# Designing a minibinder for ribosomal protein L11 methyltransferase

The target is ribosomal protein L11 methyltransferase from *Caldimicrobium*.

Target sequence: MYLLFSLKAPPDLAPLLEEEFYIQPKLSWETEETENEIIFKFYFPFNLKPEDQEVLSWLEKLSARYQELIPEYTLVKKENWEVIWKYHFKPLKVGKRLWVLPTWEEITLQEGEIPIYIDPGQAFGTGHHPTTQLMLVNLEAYVEKICEEESVPRVLDMGCGSGILSIAVAKLCPRASILAVDIDELALETTLKNAEVNQVLENIKILKKITPSESSGFHLILANIGFRELKNLAPLFREILHPQKGILLLSGILKEDLPELEKYYKSLGFRRIKSECLKGWALTSLKLI

Starting binder: SRLEEKLDEFFDEIYEDLNDALKELNKPRKDKGSNPEDARNAIDELQKHIDDFFREFLPDFDEFDDEEFEMFEFFEEMLDNFIRFLRRRLRRRR

A model of the two together, with the target as the first chain:
């Protein structure tokens, strides 16, 4: 749902107005022309931020300077609240150095801080979910360690979604080779788009499904997926994880389900390194005995 | 959740109130009929609808998890900010 501010103008005034619009930073507009008028259209998210209200104030003052201008507010495109909630995305510092940012935001980062730019799309999270935060906080130290120990760290991101975990790894370790796997082709496309924006596209290869013959010996496997999927994938993870150096980092599960998951993984030869909970969600890290 | 189930209906219902409030704000200033009181009444009706919706959940706060609290606060603040936006535009037309 968007707030549309429209300015109807006579055609002979339009060049003057466009010159004023061009000078404004971050202002974009659409035009609709008829033989008698030009309509300048300015779209704002219904969740008006202070910067949106500043731009609207400026447009209103501009409109008041010219009697010929006809300003109008309309609501366009009824969206459900789920879309509004999904796109309320704020910059979030996670762990010691990582910032998760929407691709449209710019912030001043301190020395050593690393931005991860995400356009969440319609199908995938913004990085604010507790399981994603758990993954990012915990992967930071593991990635730094394998980056010091290995010339080319090999990482699997199972169920990559927006690509946020793959991108985090690539930014923490530019030498890392990352395989991002998702059954959803839209997730794979979103991952590549976000990887390109973050300038880490060369670190990340996508695949719809992985088999042991295609790759093994991963130093780090990341899986932020559902409880049933994690159980189904446990035999595969055992086969493809590096037997001596590999770390498995799992989330996407409720706190109540963690004991059953860990018991099942233990029965397959995994040993728990640590677990952590956030807002009723759980993470566990594991290695092979 | 109960909040998520109710939000669909709520946004469907207030969409007309939002449009009515904006329609009144867009009207040119004239001496008759279409006056600032009509715009104020539309905004007041919208605000009452919003307030009534969120008030319905006050007894249930003990049952909210963290995500439900964040969602409640987010939408309450977003809609309050929009009401203030509408009222500022109404004041500028005086």
């Amino acid at each position: 749902m968007y707030l549309l501010f429209s300015l109807k103008a006579p055609p002979d005034l339009a060049p003057l107005l466009e010159e004023e619009f061009y000078i404004q930073p971050k202002l974009s507009w659409e035009t609709e022309e008829t033989e008698n008028e030009i309509i300048f259209k300015f779209y704002f998210p219904f969740n008006l931020k202070p910067e949106d209200q500043e731009v609207l104030s400026w447009l209103e003052k501009l409109s008041a300077r010219y009697q010929e201008l006809i300003p109008e507010y309309t609501l366009v495109k009824k969206e459900n609240w789920e879309v509004i909630w999904k796109y309320h995305f704020k910059p979030l510092k996670v762990g010691k150095r990582l910032w998760v940012l929407p691709t449209w935001e710019e912030i001043t980062l301190q020395e050593g801080e690393i931005p991860i730019y995400i356009d969440p799309g319609q199908a995938f999270g913004t990085g604010h979910h507790p399981t994603t935060q758990l993954m990012l906080v915990n992967l930071e130290a593991y990635v730094e360690k394998i980056c010091e120990e290995e010339s080319v760290p090999r990482v699997l991101d199972m169920g990559c979604g927006s690509g946020i975990l793959s991108i985090a790894v690539a930014k923490l370790c530019p030498r890392a080779s990352i395989l991002a796997v998702d059954i959803d082709e839209l997730a794979l496309e979103t991952t590549l788009k976000n990887a390109e924006v973050n300038q880490v596209l060369e670190n990340i290869k996508i695949l719809k499904k992985i088999t042991p013959s295609e790759s093994s010996g991963f130093h780090l496997i990341l899986a932020n997926i559902g409880f049933r999927e994690l159980k189904n994938l446990a035999p595969l993870f055992r086969e493809i994880l590096h037997p001596q150096k590999g770390i498995l980092l799992l989330s996407g599960i409720l706190k109540e389900d963690l004991p059953e998951l860990e018991k099942y993984y233990k029965s397959l030869g995994f040993r728990r390194i640590k677990s952590e909970c956030l807002k009723g969600w759980a993470l566990t890290s594991l290695k092979l005995i | 959740s109960r909040l998520e189930e109710k939000l669909d209906e709520f946004f469907d219902e207030i969409y007309e109130d939002l449009n009515d409030a904006l329609k009144e704000l867009n009207k040119p200033r004239k001496d008759k009929g279409s006056n600032p009181e009509d715009a104020r009444n539309a905004i007041d009706e919208l605000q009452k609808h919003i307030d009534d919706f969120f008030r319905e959940f006050l007894p249930d706060f003990d049952e909210f998890d963290d995500e439900e609290f964040e969602m409640f606060e987010f939408f309450e603040e977003m809609l309050d900010n929009f009401i203030r936006f509408l009222r500022r535009r109404l004041r500028r037309r005086r």

All structures here are computer models, and all binding effects are predicted from them rather than measured.

## 1. Y15V

Problem: Tyr15, in binder helix 1, rests against target Met1, Leu75 and Lys78. Can valine replace it?

Solution: The variant ranks far below the parent, meaning the best design so far, and has no reliable modelled placement. Valine is probably too short to span this patch, and it favors helices less.

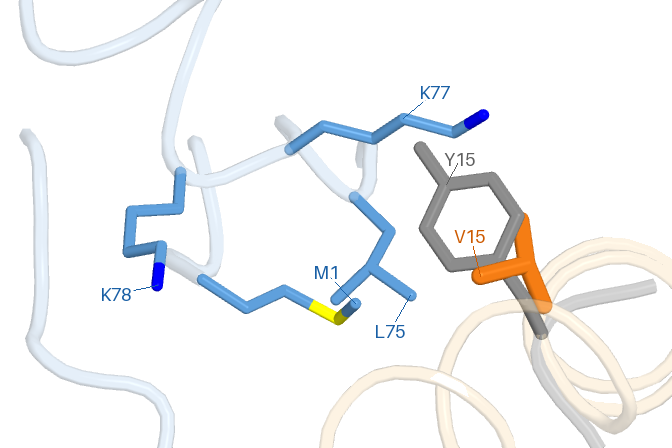
Y15V, with the old side chain gray, the new one orange, and target Met1, Leu75, Lys77 and Lys78 blue. The close-ups each come from a single predicted structure, whose polar contacts are dashed; some don't hold up in repeat predictions, and the text doesn't count them.

## 2. E70Y/M71L

Problem: In binder helix 3, Glu70 touches target Trp85, while Met71 touches both Trp81 and Trp85. What do tyrosine and leucine do here?

Solution: The modelled interface deteriorates sharply. Tyr70 contacts target Trp85, Phe89 and His128 and forms hydrogen bonds to the target backbone, but Leu71 loses Trp81. Packing lost here and elsewhere may outweigh the gains, though neither substitution is tested alone.

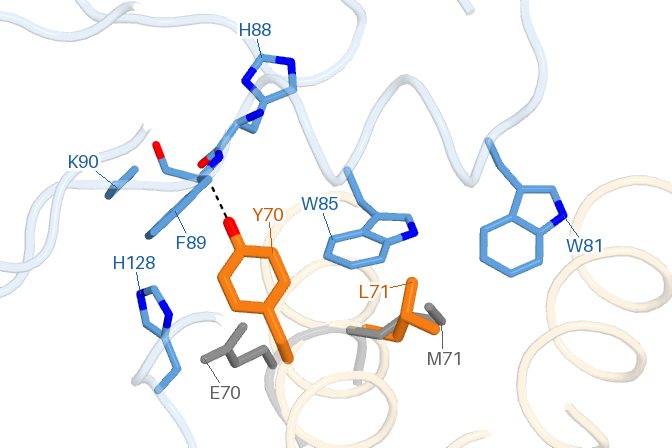
E70Y/M71L near target Trp81, Trp85 and Phe89, with the old binder superimposed.

## 3. F85L

Problem: Binder Phe85 sits among target Leu3, Leu48, Leu56 and Tyr73. How does leucine compare?

Solution: Predicted affinity is lower. Leu85 only grazes those residues, and binder Leu22 and Phe82 also lose contacts, suggesting that the surrounding packing loosens.

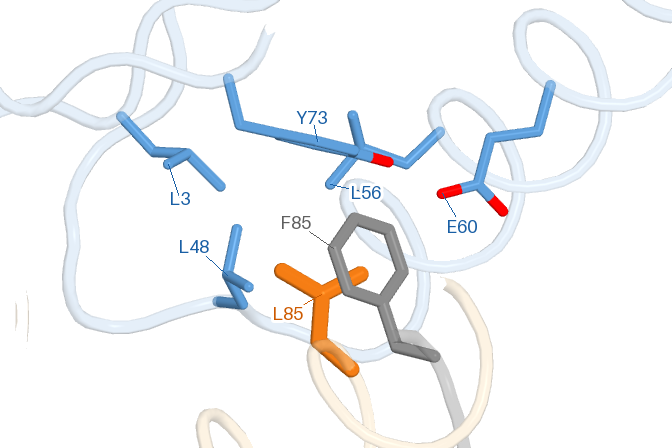
F85L among target Leu3, Leu48, Leu56 and Tyr73.

## 4. L7K/F85K

Problem: Binder Leu7 lies against target Trp81, and binder Phe85 occupies the leucine-rich patch. What if both become lysine?

Solution: This variant ranks much lower, with no dependable bound arrangement. Placing charges against nonpolar surfaces is probably costly, at either position or both.

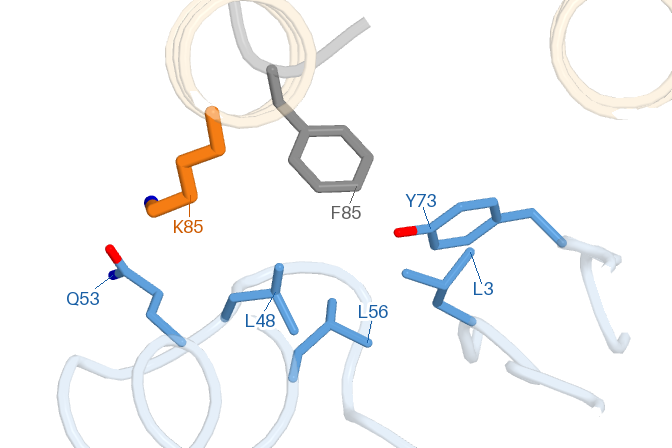
F85K near target Leu3, Leu48, Leu56 and Tyr73.

## 5. L18K/E70R

Problem: Binder Leu18 contacts target Phe46 and Leu75, and binder Glu70 meets target Trp85. How do positive side chains fare?

Solution: Predicted affinity is far lower, and the binder's placement becomes uncertain. Burying Lys18 is a plausible cause, although Arg70 may contribute.

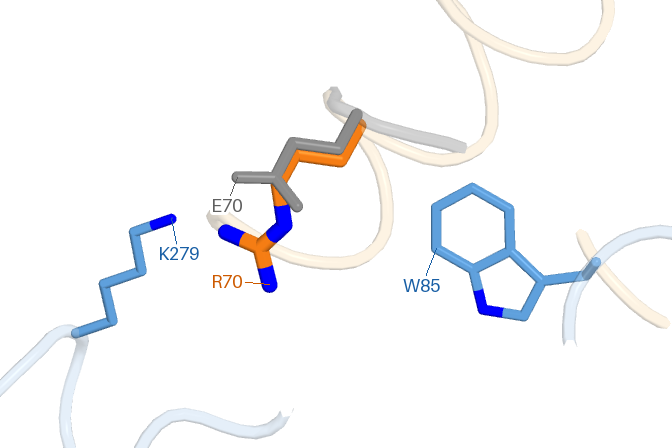
E70R near target Trp85 and Lys279, with the variant overlaid on the parent's pose.

## 6. R89A

Problem: Binder Arg89 lies against target Glu60 and forms a salt bridge with it. What follows from trimming it to alanine?

Solution: The modelled interface improves, and R89A joins the parent. Binder Ala89 and Leu25 now both touch target Tyr73, while binder Arg92 settles against Glu60. The small side chain may allow a closer fit, with Arg92 still supplying a salt bridge.

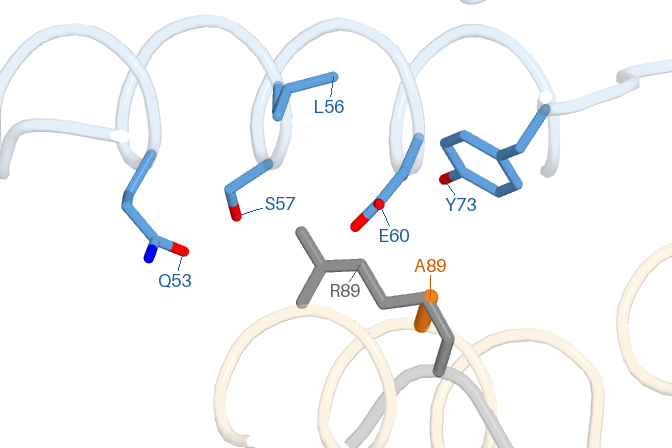
R89A beside target Glu60 and Tyr73.

## 7. D66Y/F75Y

Problem: Binder Asp66 touches target Pro130, and binder Phe75 nestles against target Trp81, Ile84 and Trp85. What do two tyrosines change?

Solution: The pair ranks lower. Tyr66 reaches target Gly252 and Trp281, and Tyr75 hydrogen-bonds to the Trp81 backbone. However, binder Glu4, Leu7 and Asp8 all lose Trp81, so the new contacts may come at helix 1's expense.

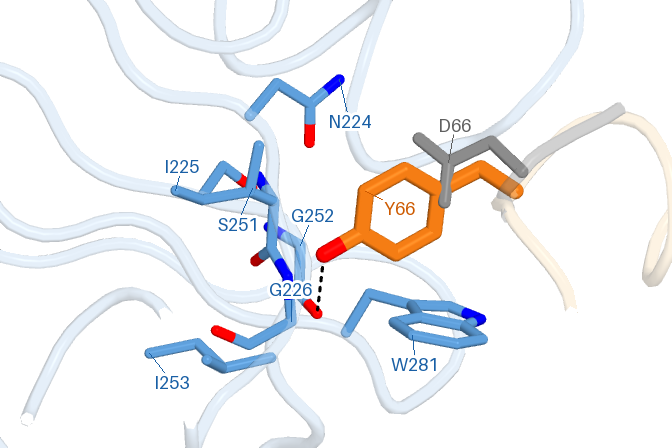
D66Y near target Gly252 and Trp281, with the old binder superimposed.

## 8. E67Q/R88H

Problem: Binder Glu67 grazes target Trp85, while binder Arg88 hydrogen-bonds to target Gln53 and pairs with Glu60. What happens with glutamine and histidine?

Solution: Predicted affinity is essentially unchanged, so the parent stays. Gln67 meets target Phe124, and His88 only brushes Ser57. Either Arg88's polar contacts matter little or the changes offset each other.

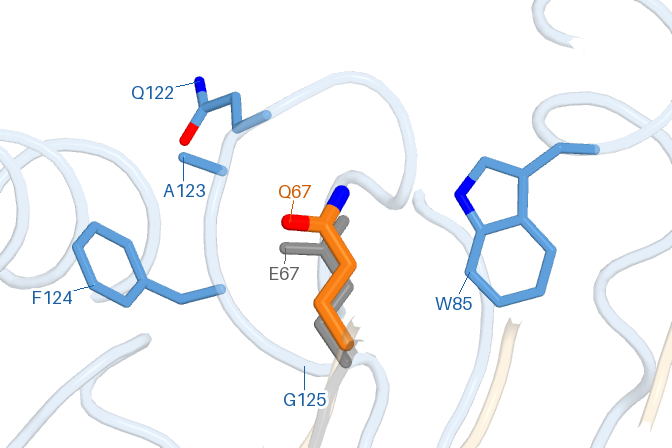
E67Q near target Trp85 and Phe124, with the old binder superimposed.

## 9. L22Q/E70T

Problem: Binder Leu22 covers target strand residues Tyr73, Thr74 and Leu75, while binder Glu70 hardly reaches Trp85. Can glutamine and threonine serve?

Solution: The variant ranks far lower and finds no convincing placement. Since Glu70 makes so little contact, losing the nonpolar Leu22 is the likelier cause.

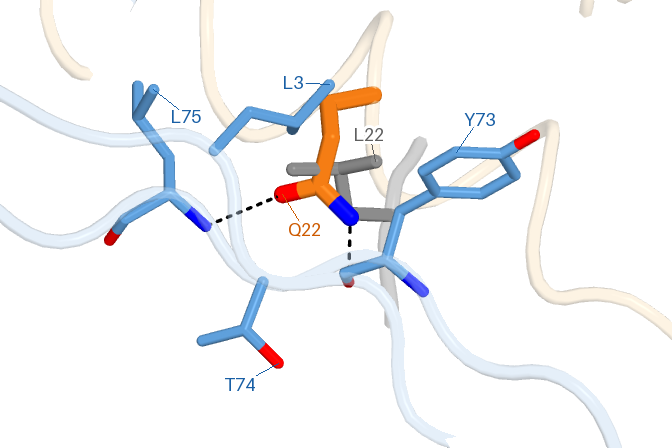
L22Q against target Leu3, Tyr73, Thr74 and Leu75.

## 10. E4Q/F74M

Problem: Binder Glu4 touches target Trp81, and binder Phe74 contacts target Ile84, Trp85 and His88. What do glutamine and methionine do?

Solution: The modelled interface deteriorates greatly. Neither new residue holds a consistent contact, the binder shifts, and its Leu7, Asp8 and Phe11 leave Trp81. The Phe74 ring may help position the binder, though E4Q could share responsibility.

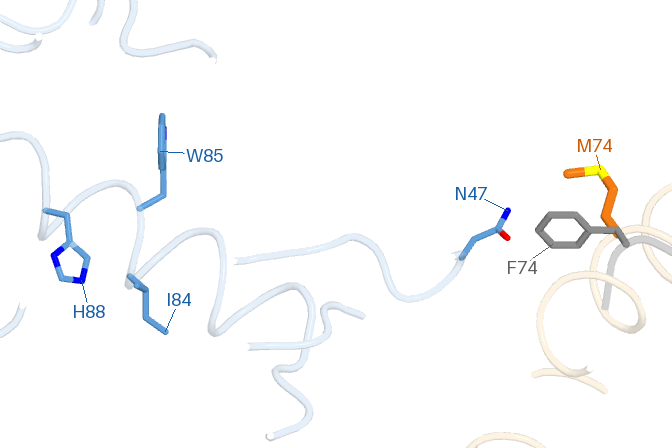
F74M near target Ile84, Trp85 and His88.

## 11. F11G/L22G

Problem: Binder Phe11 leans on target Trp81, and binder Leu22 on the Tyr73–Leu75 strand. What if both become glycine?

Solution: Predicted affinity is much lower, and no trustworthy complex emerges. Glycine removes both nonpolar side chains and probably destabilizes helix 1 too.

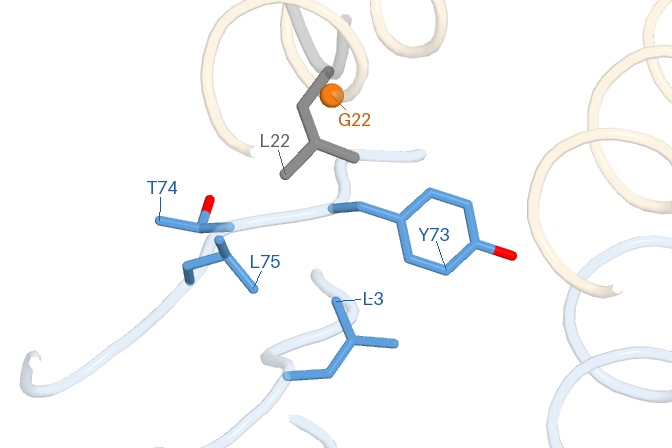
L22G beside target Leu3, Tyr73, Thr74 and Leu75.

## 12. F85V

Problem: Binder Phe85 still contacts target Leu3, Leu48, Leu56 and Tyr73. How does valine fare?

Solution: It ranks about level with the parent, which is kept. Val85 touches target Leu48 and Gln53, while binder Asn81 gains a hydrogen bond to the backbone of target Asn47, perhaps compensating. Leucine was tried before R89A, so the two replacements are not directly comparable.

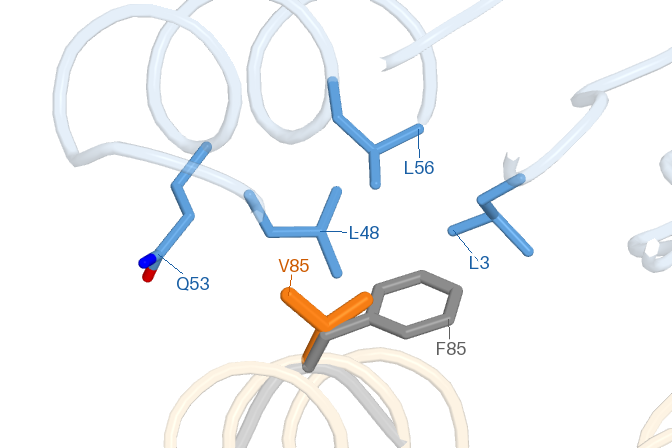
F85V near target Leu48 and Gln53, with the old binder superimposed.

## 13. Y15D/F75V

Problem: Binder Tyr15 spans target Met1, Leu75 and Lys78, and binder Phe75 meets target Trp81, Ile84 and Trp85. Can aspartate and valine stand in?

Solution: Predicted affinity is lower. Asp15 forms a salt bridge with target Lys77, but binder Asp12 loses its bridge to Lys78, and Val75 retains only Trp81. Exchanging bridges probably cannot repay the lost aromatic packing.

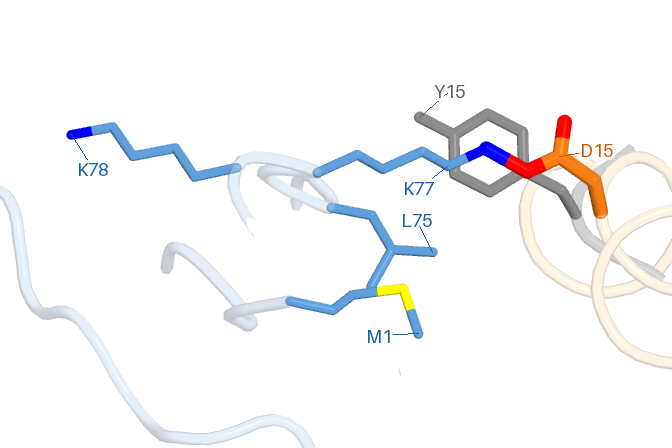
Y15D near target Met1, Leu75, Lys77 and Lys78.

## 14. R88S

Problem: Binder Arg88 makes polar contacts with target Gln53 and Glu60. What does shortening it to serine do?

Solution: The ranking hardly moves, and the parent stays. Ser88 has no lasting target contact, suggesting that Arg88's interactions are dispensable here.

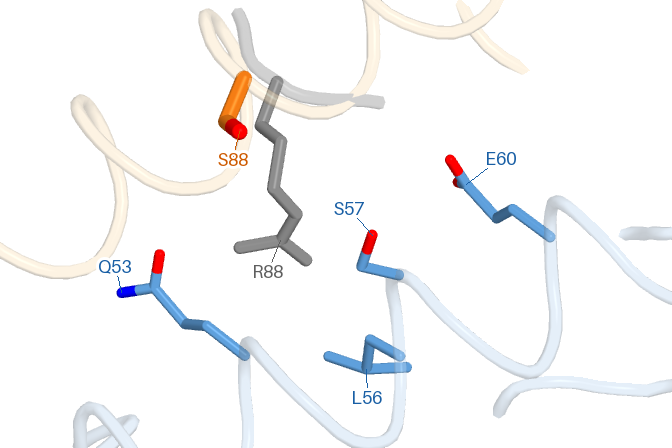
R88S near target Gln53, Ser57 and Glu60.

## 15. L25H

Problem: Binder Leu25 rests on target Tyr73. How does histidine compare?

Solution: The modelled interface deteriorates. His25 still touches Tyr73, but binder Phe82 and Arg92 lose contacts. The more polar ring may fit less well and disturb nearby packing.

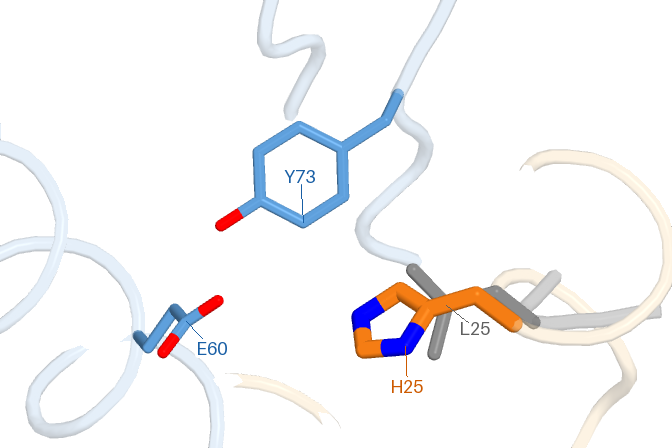
L25H beside target Glu60 and Tyr73.

## 16. N19Q/R92Q

Problem: Binder Asn19 skims target Leu75. Binder Arg92 bonds with target Ser57 and Glu60 but lies near the positive Lys61. What if both become glutamine?

Solution: Predicted affinity is higher, and both substitutions enter the parent. Gln19 remains marginal, whereas Gln92 hydrogen-bonds to Ser57's side chain and backbone, and binder Arg93 takes over the Glu60 salt bridge. Relieving repulsion from Lys61 plausibly helps, although neither substitution is isolated.

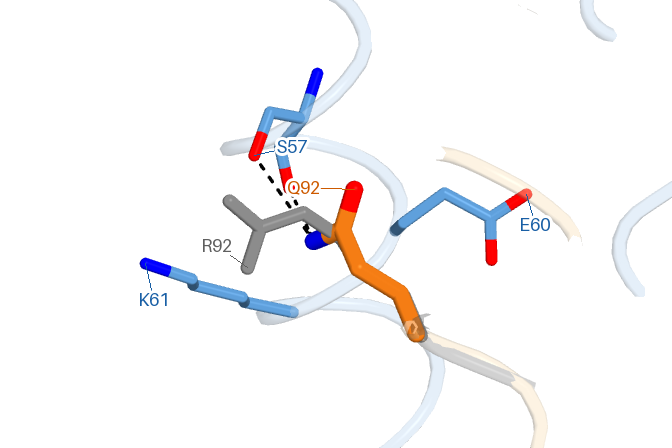
R92Q near target Ser57, Glu60 and Lys61, with the old binder superimposed.

## 17. R88E/A89K

Problem: Binder Arg88 now engages target Glu54 and Ser57, and binder Ala89 touches target Tyr73. What do glutamate and lysine bring?

Solution: The variant ranks far lower. Glu88 makes no stable contact, and although Lys89 pairs with target Glu60, binder Leu25 loses Tyr73. A long residue at 89 may again prevent close packing, and Glu88 may be repelled by the acidic surface.

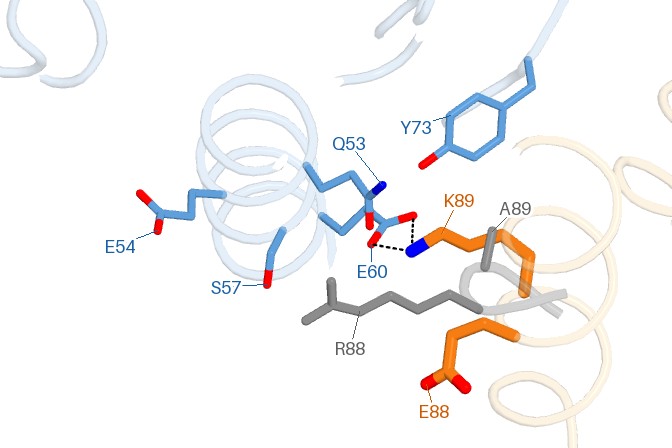
R88E/A89K near target Glu54, Ser57, Glu60 and Tyr73.

## What the predictions favor

The best design, N19Q/R89A/R92Q, ranks far above the start, and its interface is predicted with confidence.

Final binder: SRLEEKLDEFFDEIYEDLQDALKELNKPRKDKGSNPEDARNAIDELQKHIDDFFREFLPDFDEFDDEEFEMFEFFEEMLDNFIRFLRRALRQRR

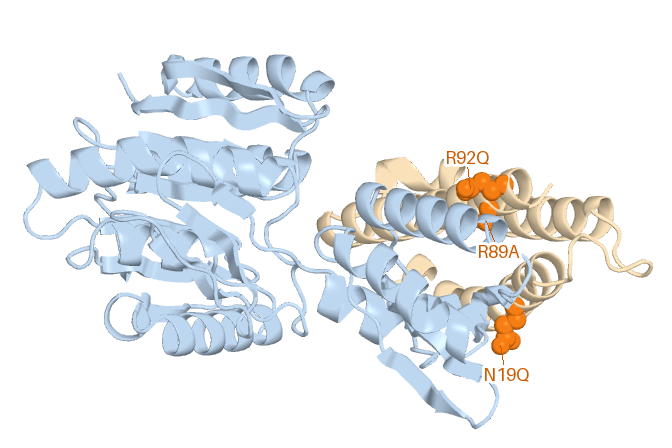
The final complex, with the target pale blue, the binder pale orange and substituted side chains as orange spheres.

The predictions favor a broad nonpolar face across binder helices 1 and 3. Binder Leu7, Phe11, Met71, Phe74 and Phe75 cover the target's Trp81–Trp85 region. Binder Tyr15, Leu18, Leu22, Leu25, Phe82 and Phe85 cover the surface around target Leu3, Phe46, Tyr73 and Leu75. Single substitutions support tyrosine at binder position 15 and leucine at 25, while 85 tolerates valine alongside Ala89. Evidence for the others comes from paired substitutions or contacts alone.

Near target Ser57, Glu60 and Lys61, the models prefer a small residue at binder position 89 and, tentatively, a neutral hydrogen-bonding one at 92, while 88 tolerates serine. They argue against putting charges, polar groups or glycine into the nonpolar face, and against gaining a salt bridge or hydrogen bond at the cost of existing packing.